Editing a nanobody against VacJ

The target was VacJ, with this sequence: MYFVDRSVAVIKPKEPFLNWLNNVPGNDTDLTLDSLRADCTVILLPEFTDPEEGVSRIDDMADQLFKIELASWYEDEALWPTDRSLKAFWEWFDVEIHSTVLDSVDEDIHNYPAAEL

The starting nanobody, numbered sequentially along its chain, was: EVQLVESGGGVVQPGGSLRLSCAASGFPIRFVYNYWYRQAAGIERELIASISPRGLTKYVDSVKGRFTISRDNSENTMYLQMNSLRAEDTGLYYCATDSPSPSSREKVWGQGTLVTVSS

Computed backbone of the complex, before any changes:
Amino acid sequence: MYFVDRSVAVIKPKEPFLNWLNNVPGNDTDLTLDSLRADCTVILLPEFTDPEEGVSRIDDMADQLFKIELASWYEDEALWPTDRSLKAFWEWFDVEIHSTVLDSVDEDIHNYPAAEL
Amino acid sequence: EVQLVESGGGVVQPGGSLRLSCAASGFPIRFVYNYWYRQAAGIERELIASISPRGLTKYVDSVKGRFTISRDNSENTMYLQMNSLRAEDTGLYYCATDSPSPSSREKVWGQGTLVTVSS
């Protein structure tokens, strides 16, 4: 086991995200909040000693995180919510922040660039 | 370098089934949208199925209920299960992904596998 010099945030969709997703054209899946939250996006953050630093970093990335979550489910940006303000982000997501991360793999993490949104 | 190699095409009777595979290398395809297209003779390529990074599937009406796109992340492979095949399903089938490069909007394409549905 290896300690890493990162903290994490878990991006957990809430009811507004579920309602949007269940109403996009072509979605025949009967999604529930439990199923949506069963496999959430986890982001690596620079390690922190103060939880408020973690929240501040999320605030700075909120628009980008919102877009990443939308793009991972539905490609057509014309149908994304237009209000992606900081207030909307916190209404649409819970964020669970954790300071301790263990890596079970004795190899470097490979980074692949995310699509630009 | 990302490469996609299709397999599983062949000749089948109407009402039959085929499973197409698309083995990917060079990039984990679970991070991008994956697609199946088909091209009948003299027609432009038609998108028929897609799967999002989170697993949301979409189909054109002509294949809905008969075709199923899926992805095996451990094998870095996507599939198209084709059931209840019809003569109009005959064509060259391509898998595709969005580019892993953040600066590219071009898709990555396989070379195609031929499906012939004939009595």
């Amino acid at each position: 086991m290896y300690f890493v010099d990162r903290s994490v945030a878990v991006i957990k969709p809430k009811e507004p995200f579920l309602n949007w997703l269940n109403n996009v054209p072509g979605n025949d899946t009967d999604l529930t909040l439990d199923s949506l939250r069963a496999d959430c996006t986890v982001i690596l953050l620079p390690e922190f000693t103060d939880p408020e630093e973690g929240v501040s970093r999320i605030d700075d990335m909120a628009d980008q995180l919102f877009k990443i979550e939308l793009a991972s489910w539905y490609e057509d940006e014309a149908l994304w919510p237009t209000d992606r303000s900081l207030k909307a982000f916190w209404e649409w997501f819970d964020v669970e922040i954790h300071s301790t991360v263990l890596d079970s793999v004795d190899e470097d993490i490979h980074n692949y660039p995310a699509a630009e949104l | 370098e990302v490469q996609l190699v299709e397999s599983g095409g062949g000749v089948v009777q109407p009402g039959g089934s085929l499973r197409l595979s698309c083995a990917a290398s060079g990039f984990p395809i679970r991070f991008v949208y994956n697609y199946w297209y088909r091209q009948a003779a003299g027609i432009e390529r038609e998108l028929i199925a897609s799967i999002s990074p989170r697993g949301l599937t979409k189909y054109v009406d002509s294949v809905k209920g008969r075709f199923t796109i899926s992805r095996d992340n451990s094998e870095n492979t996507m599939y198209l299960q084709m059931n209840s095949l019809r003569a109009e399903d005959t064509g060259l089938y391509y898998c595709a992904t969005d580019s892993p490069s953040p600066s590219s909007r071009e898709k990555v394409w396989g070379q195609g596998t031929l499906v012939t549905v004939s009595s």

All structures here were generated by a model, and each effect on binding was predicted by evaluating them, not measured.

The first round changed the nanobody's proline 28 to histidine, and predicted affinity decreased. Pro28, in CDR1, had rested against the target's Tyr112. The variant could not be placed on the target with confidence, so the histidine's contacts were unknown. A proline ring sits well against an aromatic side chain and also restrains its own loop, and losing either property could have mattered. The starting design remained the parent sequence.

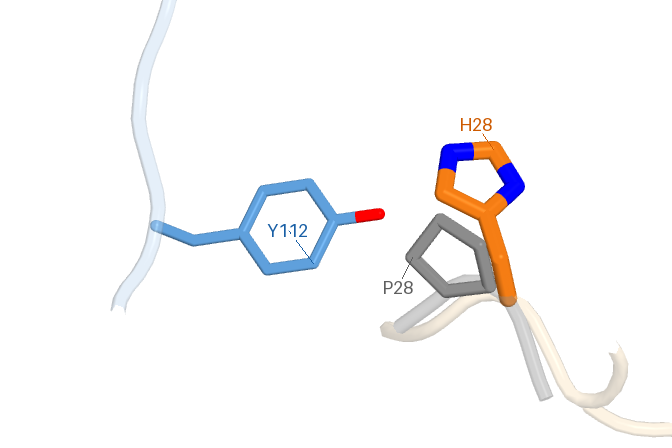
Proline 28 to histidine beside the target's Tyr112, with the old side chain in gray, the new one in orange and the target in blue. Throughout, dashed lines are the polar contacts of just the one model drawn; the text goes by what most predictions agree on, which may be fewer bonds.

In the second round, changing serine 52 to aspartate in CDR2 decreased predicted affinity sharply. Ser52 had hydrogen-bonded to the backbone of the target's Ser72 and lain against Trp73, both in a helix. No reliable pose emerged for the variant. A serine hydroxyl can donate a hydrogen bond, which a charged aspartate side chain cannot, so the likely trouble was a carboxylate pressed against backbone and an aromatic ring. The edit was dropped.

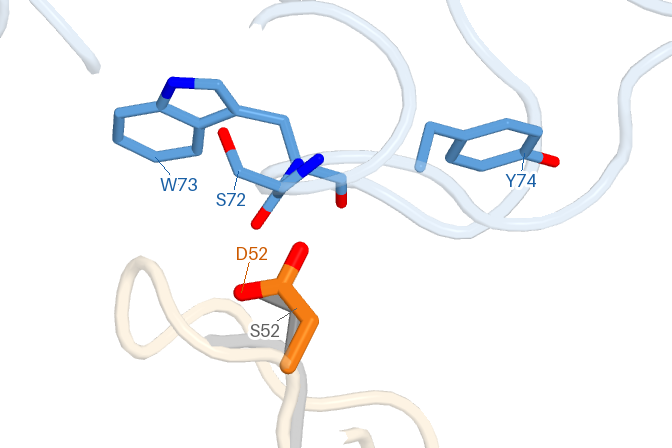
Serine 52 to aspartate, laid onto the parent's pose, with the target's Ser72, Trp73 and Tyr74.

The third round combined tyrosine 33 to phenylalanine in CDR1 with serine 101 to aspartate in CDR3, and predicted affinity was about the same. Tyr33 had hydrogen-bonded to the target backbone at Ala71, Tyr74 and Glu75 while leaning on Glu75. Phenylalanine, lacking the hydroxyl, lost those bonds but lay against Tyr74 and Glu75. Position 101 made no lasting contact in either form, and the nanobody's Pro102 picked up a contact with the target's Ala114. The hydroxyl seemed dispensable, although the paired edits could have offset each other. Neither was kept.

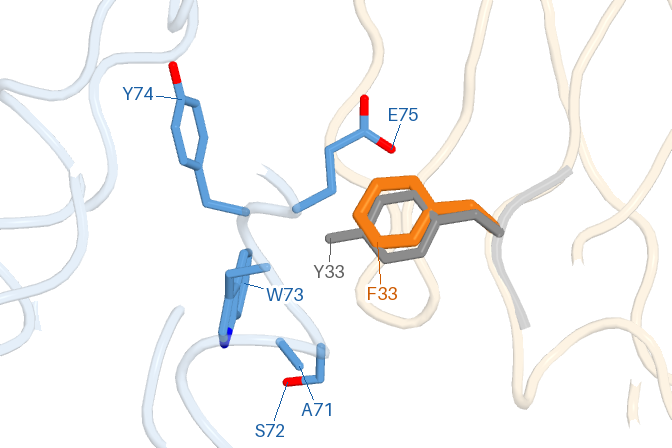
Tyrosine 33 to phenylalanine, with the target's Ala71 through Glu75.

The fourth round changed tyrosine 33 to proline, and predicted affinity increased. Proline kept the contact with the target's Glu75 but gave up the tyrosine's bonds to the backbone, and the nanobody's Tyr35 lost its hydrogen bond to Glu75. The gains appeared in CDR2: Ser52 added a hydrogen bond to the backbone of the target's Trp73, Arg54 formed a salt bridge with the target's Asp39, and Leu56 reached the target's Tyr74. The smaller, stiffer residue may have let the neighboring loop seat better. This variant became the parent sequence.

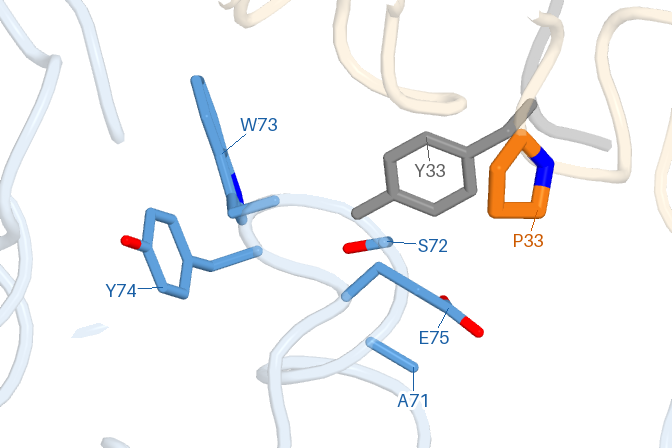
Tyrosine 33 to proline, alongside the target's Ala71 through Glu75.

Changing lysine 58 to glutamine in the fifth round left predicted affinity essentially unchanged. In CDR2, Lys58 had only grazed the target's Pro25 and Tyr74. Glutamine hydrogen-bonded to the Pro25 backbone and settled against Tyr74. The fit looked closer, but the new contacts brought no clear benefit, perhaps because an exposed amide can bond about as well to water. The parent sequence kept its lysine.

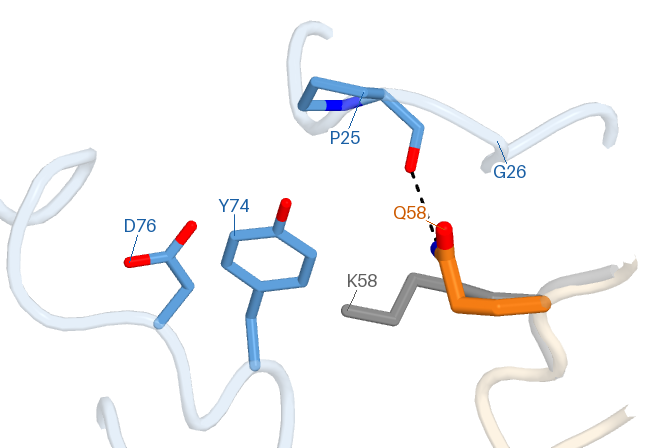
Lysine 58 to glutamine, with the target's Pro25, Gly26, Tyr74 and Asp76.

The sixth round took proline 53 to isoleucine, which increased predicted affinity. Pro53, in CDR2, had sat against the target's Ser72. Isoleucine preserved that contact and added a main-chain hydrogen bond with the Ser72 backbone, while the nanobody's Leu56 slipped off the target's Tyr74. Proline has no amide hydrogen to donate, so the benefit plausibly came from freeing the backbone to pair with the target, and may have owed less to the isoleucine side chain itself. Ile53 was carried forward with Pro33.

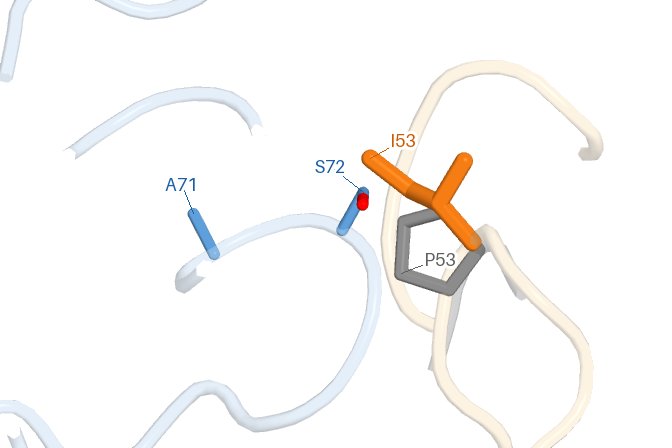
Proline 53 to isoleucine, next to the target's Ala71 and Ser72.

The seventh round paired valine 32 to tyrosine with lysine 58 to glutamine. Predicted affinity increased. Val32, in CDR1, had made no consistent contact, whereas tyrosine reached the backbone of the target's Pro113 with a hydrogen bond. In this parent, Lys58 had formed a salt bridge with the target's Glu75, and glutamine traded it for a hydrogen bond to the Pro25 backbone and contact with Tyr74. The nanobody's Pro102 lost a main-chain hydrogen bond with the target's Glu116. It was tempting to credit the tyrosine, since glutamine alone had made no difference, but that test used a different parent and Tyr32 was never tried alone. Both edits entered the parent sequence.

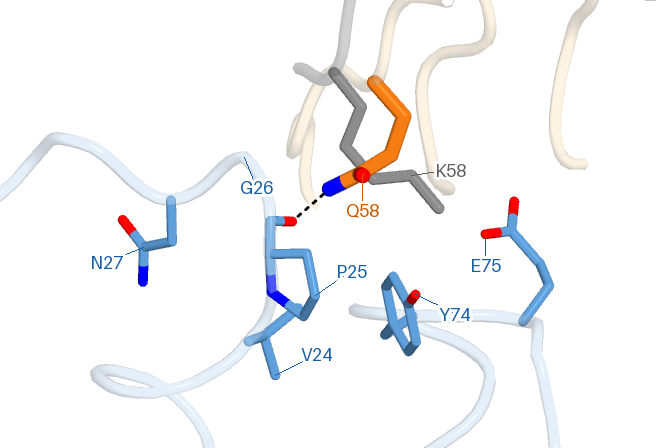
Lysine 58 to glutamine, with the target's Val24 through Asn27, Tyr74 and Glu75.

In the eighth round, serine 52 to asparagine came with leucine 56 to serine, and predicted affinity decreased steeply. Asn52 still touched the target's Trp73 and bonded to its backbone, but lost the serine's bond to the target's Ser72. Ser56 stayed on Trp73 and lost the leucine's contact with the target's Asn27. The disturbance spread along CDR2, as Ile53 and Arg54 both lost their main-chain bonds with Ser72. Arg54 also exchanged its salt bridge to the target's Asp39 for one to Glu69 and found a different hydrogen bond to Ser72. Disrupted backbone pairing was a plausible cause, though it could not be assigned to either edit alone. Both were discarded.

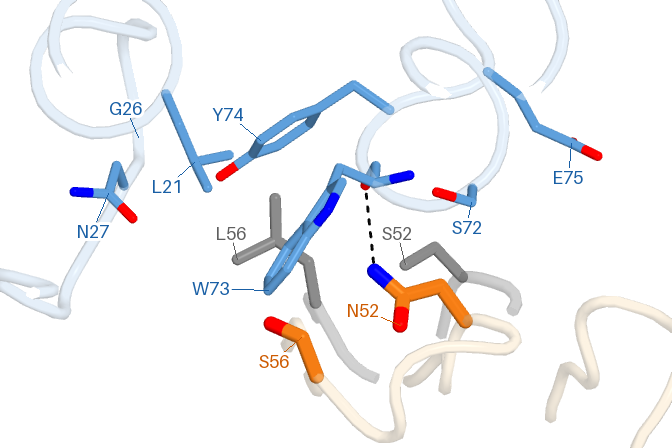
Serine 52 to asparagine and leucine 56 to serine, among the target's Leu21, Gly26, Asn27 and Ser72 through Glu75.

The ninth round changed arginine 54 to threonine and proline 102 to tyrosine, giving a large decrease in predicted affinity. Arg54 had held the target's Asp39 through a salt bridge and a bond to its backbone, hydrogen-bonded to Thr41, paired main chains with Ser72, and lain across Ser72 and Trp73. Pro102, in CDR3, had rested on the target's Pro113. The variant gave no trustworthy pose. Threonine has neither the reach nor the charge of arginine, but a bulky tyrosine could also have upset CDR3, and the effects could not be separated. The parent sequence stood.

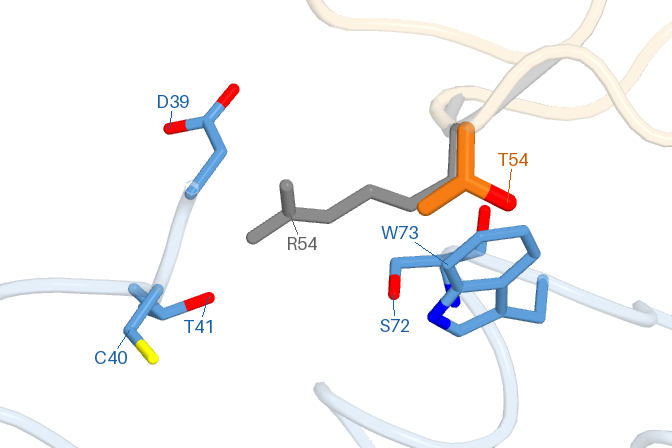
Arginine 54 to threonine, laid onto the parent's pose, with the target's Asp39, Cys40, Thr41, Ser72 and Trp73.

With leucine 56 to alanine in the tenth round, predicted affinity held about level. Leu56 had touched the target's Asn27 and Trp73, while alanine touched Trp73 and Tyr74. The nanobody's Gln58 also lost its hydrogen bond to the target's Pro25. Apparently neither that bond nor the leucine's full bulk was essential, which suggested that a smaller residue at position 56 was not enough to explain the eighth round. Leucine was retained.

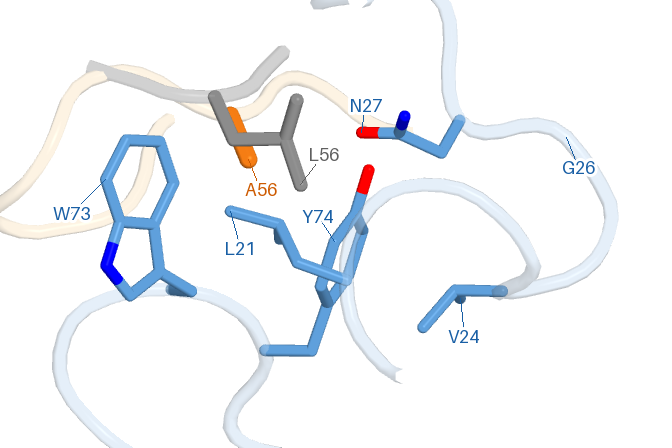
Leucine 56 to alanine, with the target's Leu21, Val24, Gly26, Asn27, Trp73 and Tyr74.

The eleventh round changed serine 103 to aspartate, with no appreciable shift in predicted affinity. Neither residue made a stable contact from this CDR3 position, so the added negative charge presumably stayed in solvent. The edit was not adopted.

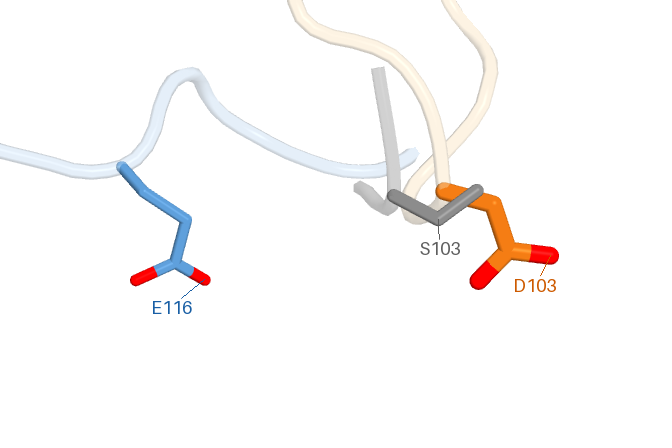
Serine 103 to aspartate, with the target's Glu116.

In the twelfth round, arginine 54 to tryptophan decreased predicted affinity. Tryptophan lay against the target's Asp39, Ser72 and Trp73 and preserved the main-chain bond with Ser72. Missing were the arginine's salt bridge with Asp39 and its hydrogen bonds to the Asp39 backbone and Thr41. Since this edit came alone, it argued that the charged, hydrogen-bonding tip mattered at this target loop and that a broad aromatic surface could not replace it. Arg54 stayed.

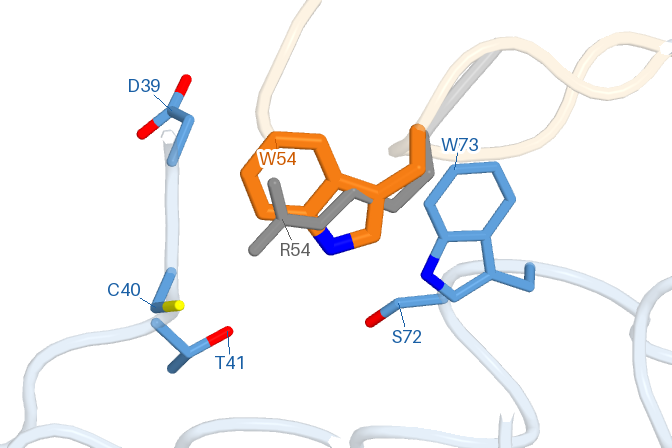
Arginine 54 to tryptophan, with the target's Asp39, Cys40, Thr41, Ser72 and Trp73.

The thirteenth round took arginine 105 to threonine, and predicted affinity was much as before. This CDR3 arginine had merely brushed the target's Glu116, and threonine made no persistent contact. Despite their opposite charges, Arg105 and Glu116 had probably contributed little as a pair. The parent sequence was left as it was.

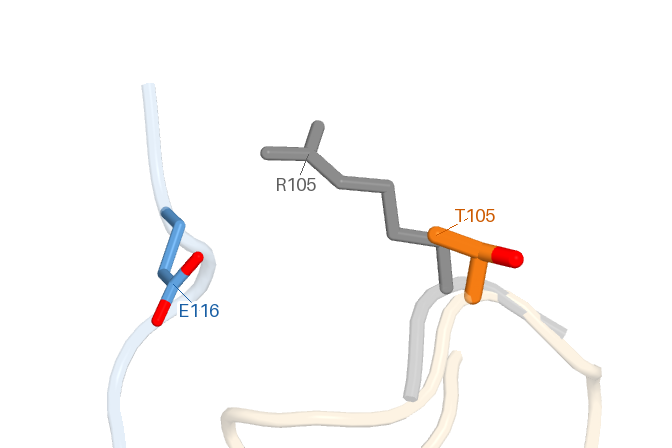
Arginine 105 to threonine, with the target's Glu116.

The fourteenth round combined leucine 56 to valine with arginine 105 to proline, and predicted affinity hardly moved. Like alanine, valine gave up the target's Asn27 and sat against Trp73 and Tyr74, and the nanobody's Gln58 again lost its bond to the target's Pro25. Pro105 lacked even the arginine's glancing contact with the target's Glu116. The result fitted the tolerance both positions had shown separately, and neither edit was carried forward.

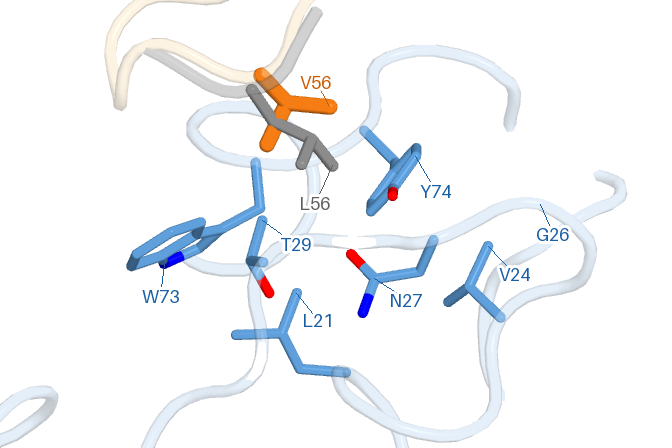
Leucine 56 to valine, with target residues including Asn27, Thr29, Trp73 and Tyr74.

Changing leucine 56 to isoleucine in the fifteenth round left predicted affinity about the same. Isoleucine kept the target's Trp73 and exchanged Asn27 for Tyr74, and the bond from the nanobody's Gln58 to the target's Pro25 was lost once more. This aromatic patch seemed to accept aliphatic side chains of quite different sizes and shapes. The parent sequence kept Leu56.

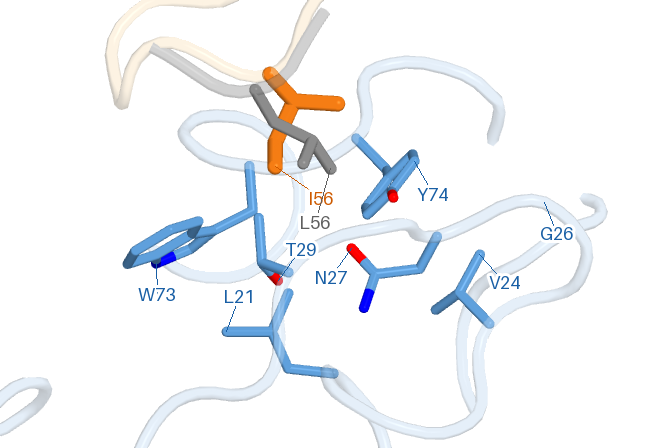
Leucine 56 to isoleucine, with target residues including Leu21, Asn27, Trp73 and Tyr74.

The sixteenth round changed serine 103 to glutamate, and predicted affinity was effectively unaltered. Although longer than aspartate, glutamate found no steady partner on the target, just as serine had found none. The edit was set aside.

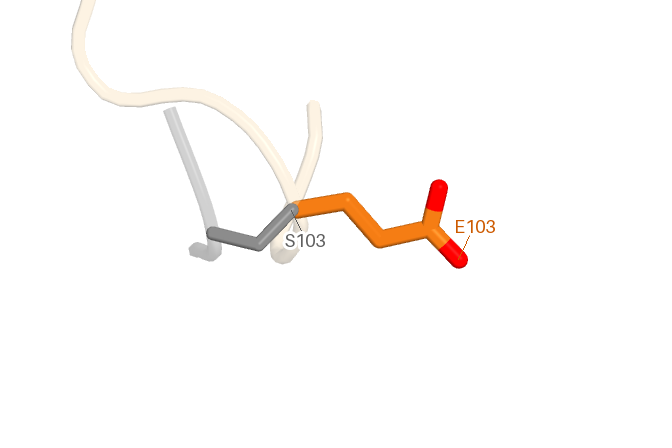
Serine 103 to glutamate, with the parent laid onto the variant's pose and no target residue near enough to draw.

The best design was the one from the seventh round, carrying valine 32 to tyrosine, tyrosine 33 to proline, proline 53 to isoleucine and lysine 58 to glutamine. Its predicted affinity was far above that of the starting nanobody, and its interface was modelled with moderate confidence. Its sequence was: EVQLVESGGGVVQPGGSLRLSCAASGFPIRFYPNYWYRQAAGIERELIASISIRGLTQYVDSVKGRFTISRDNSENTMYLQMNSLRAEDTGLYYCATDSPSPSSREKVWGQGTLVTVSS

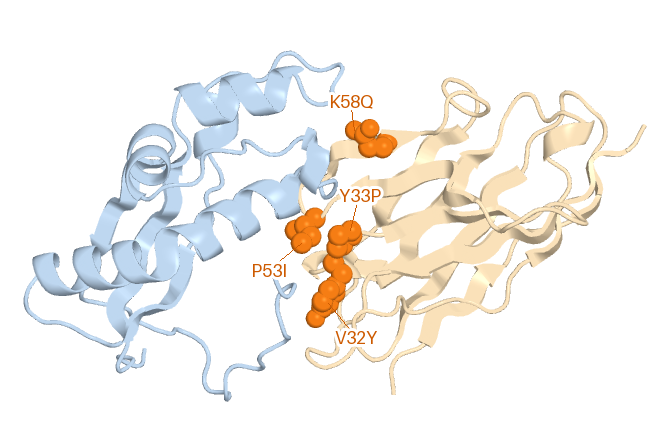
The whole final complex, with VacJ in pale blue, the nanobody in pale orange and the side chains that differ from the start as orange spheres.

Overall, the predictions favored a binder whose CDR2 lay closely along the target's Ser72 and Trp73. That meant a small hydrogen-bond donor, serine, at position 52, a residue with a free backbone amide, such as isoleucine, at 53, and arginine at 54 to reach the target's Asp39 and Thr41. Every aliphatic side chain tried at 56 served about equally well. In CDR1, proline was preferred to tyrosine at 33, beside the target's Glu75, while Pro28 and Phe31 covered the target's Tyr112. Tyr32 and Gln58 were favored as a pair, bonding to the target backbone at Pro113 and Pro25, respectively. CDR3 touched the target mainly through Pro102, and edits at 101, 103 and 105 offered no gain. The predictions disfavored histidine at 28, aspartate at 52 and tryptophan at 54, as well as Asn52 combined with Ser56 and Thr54 combined with Tyr102.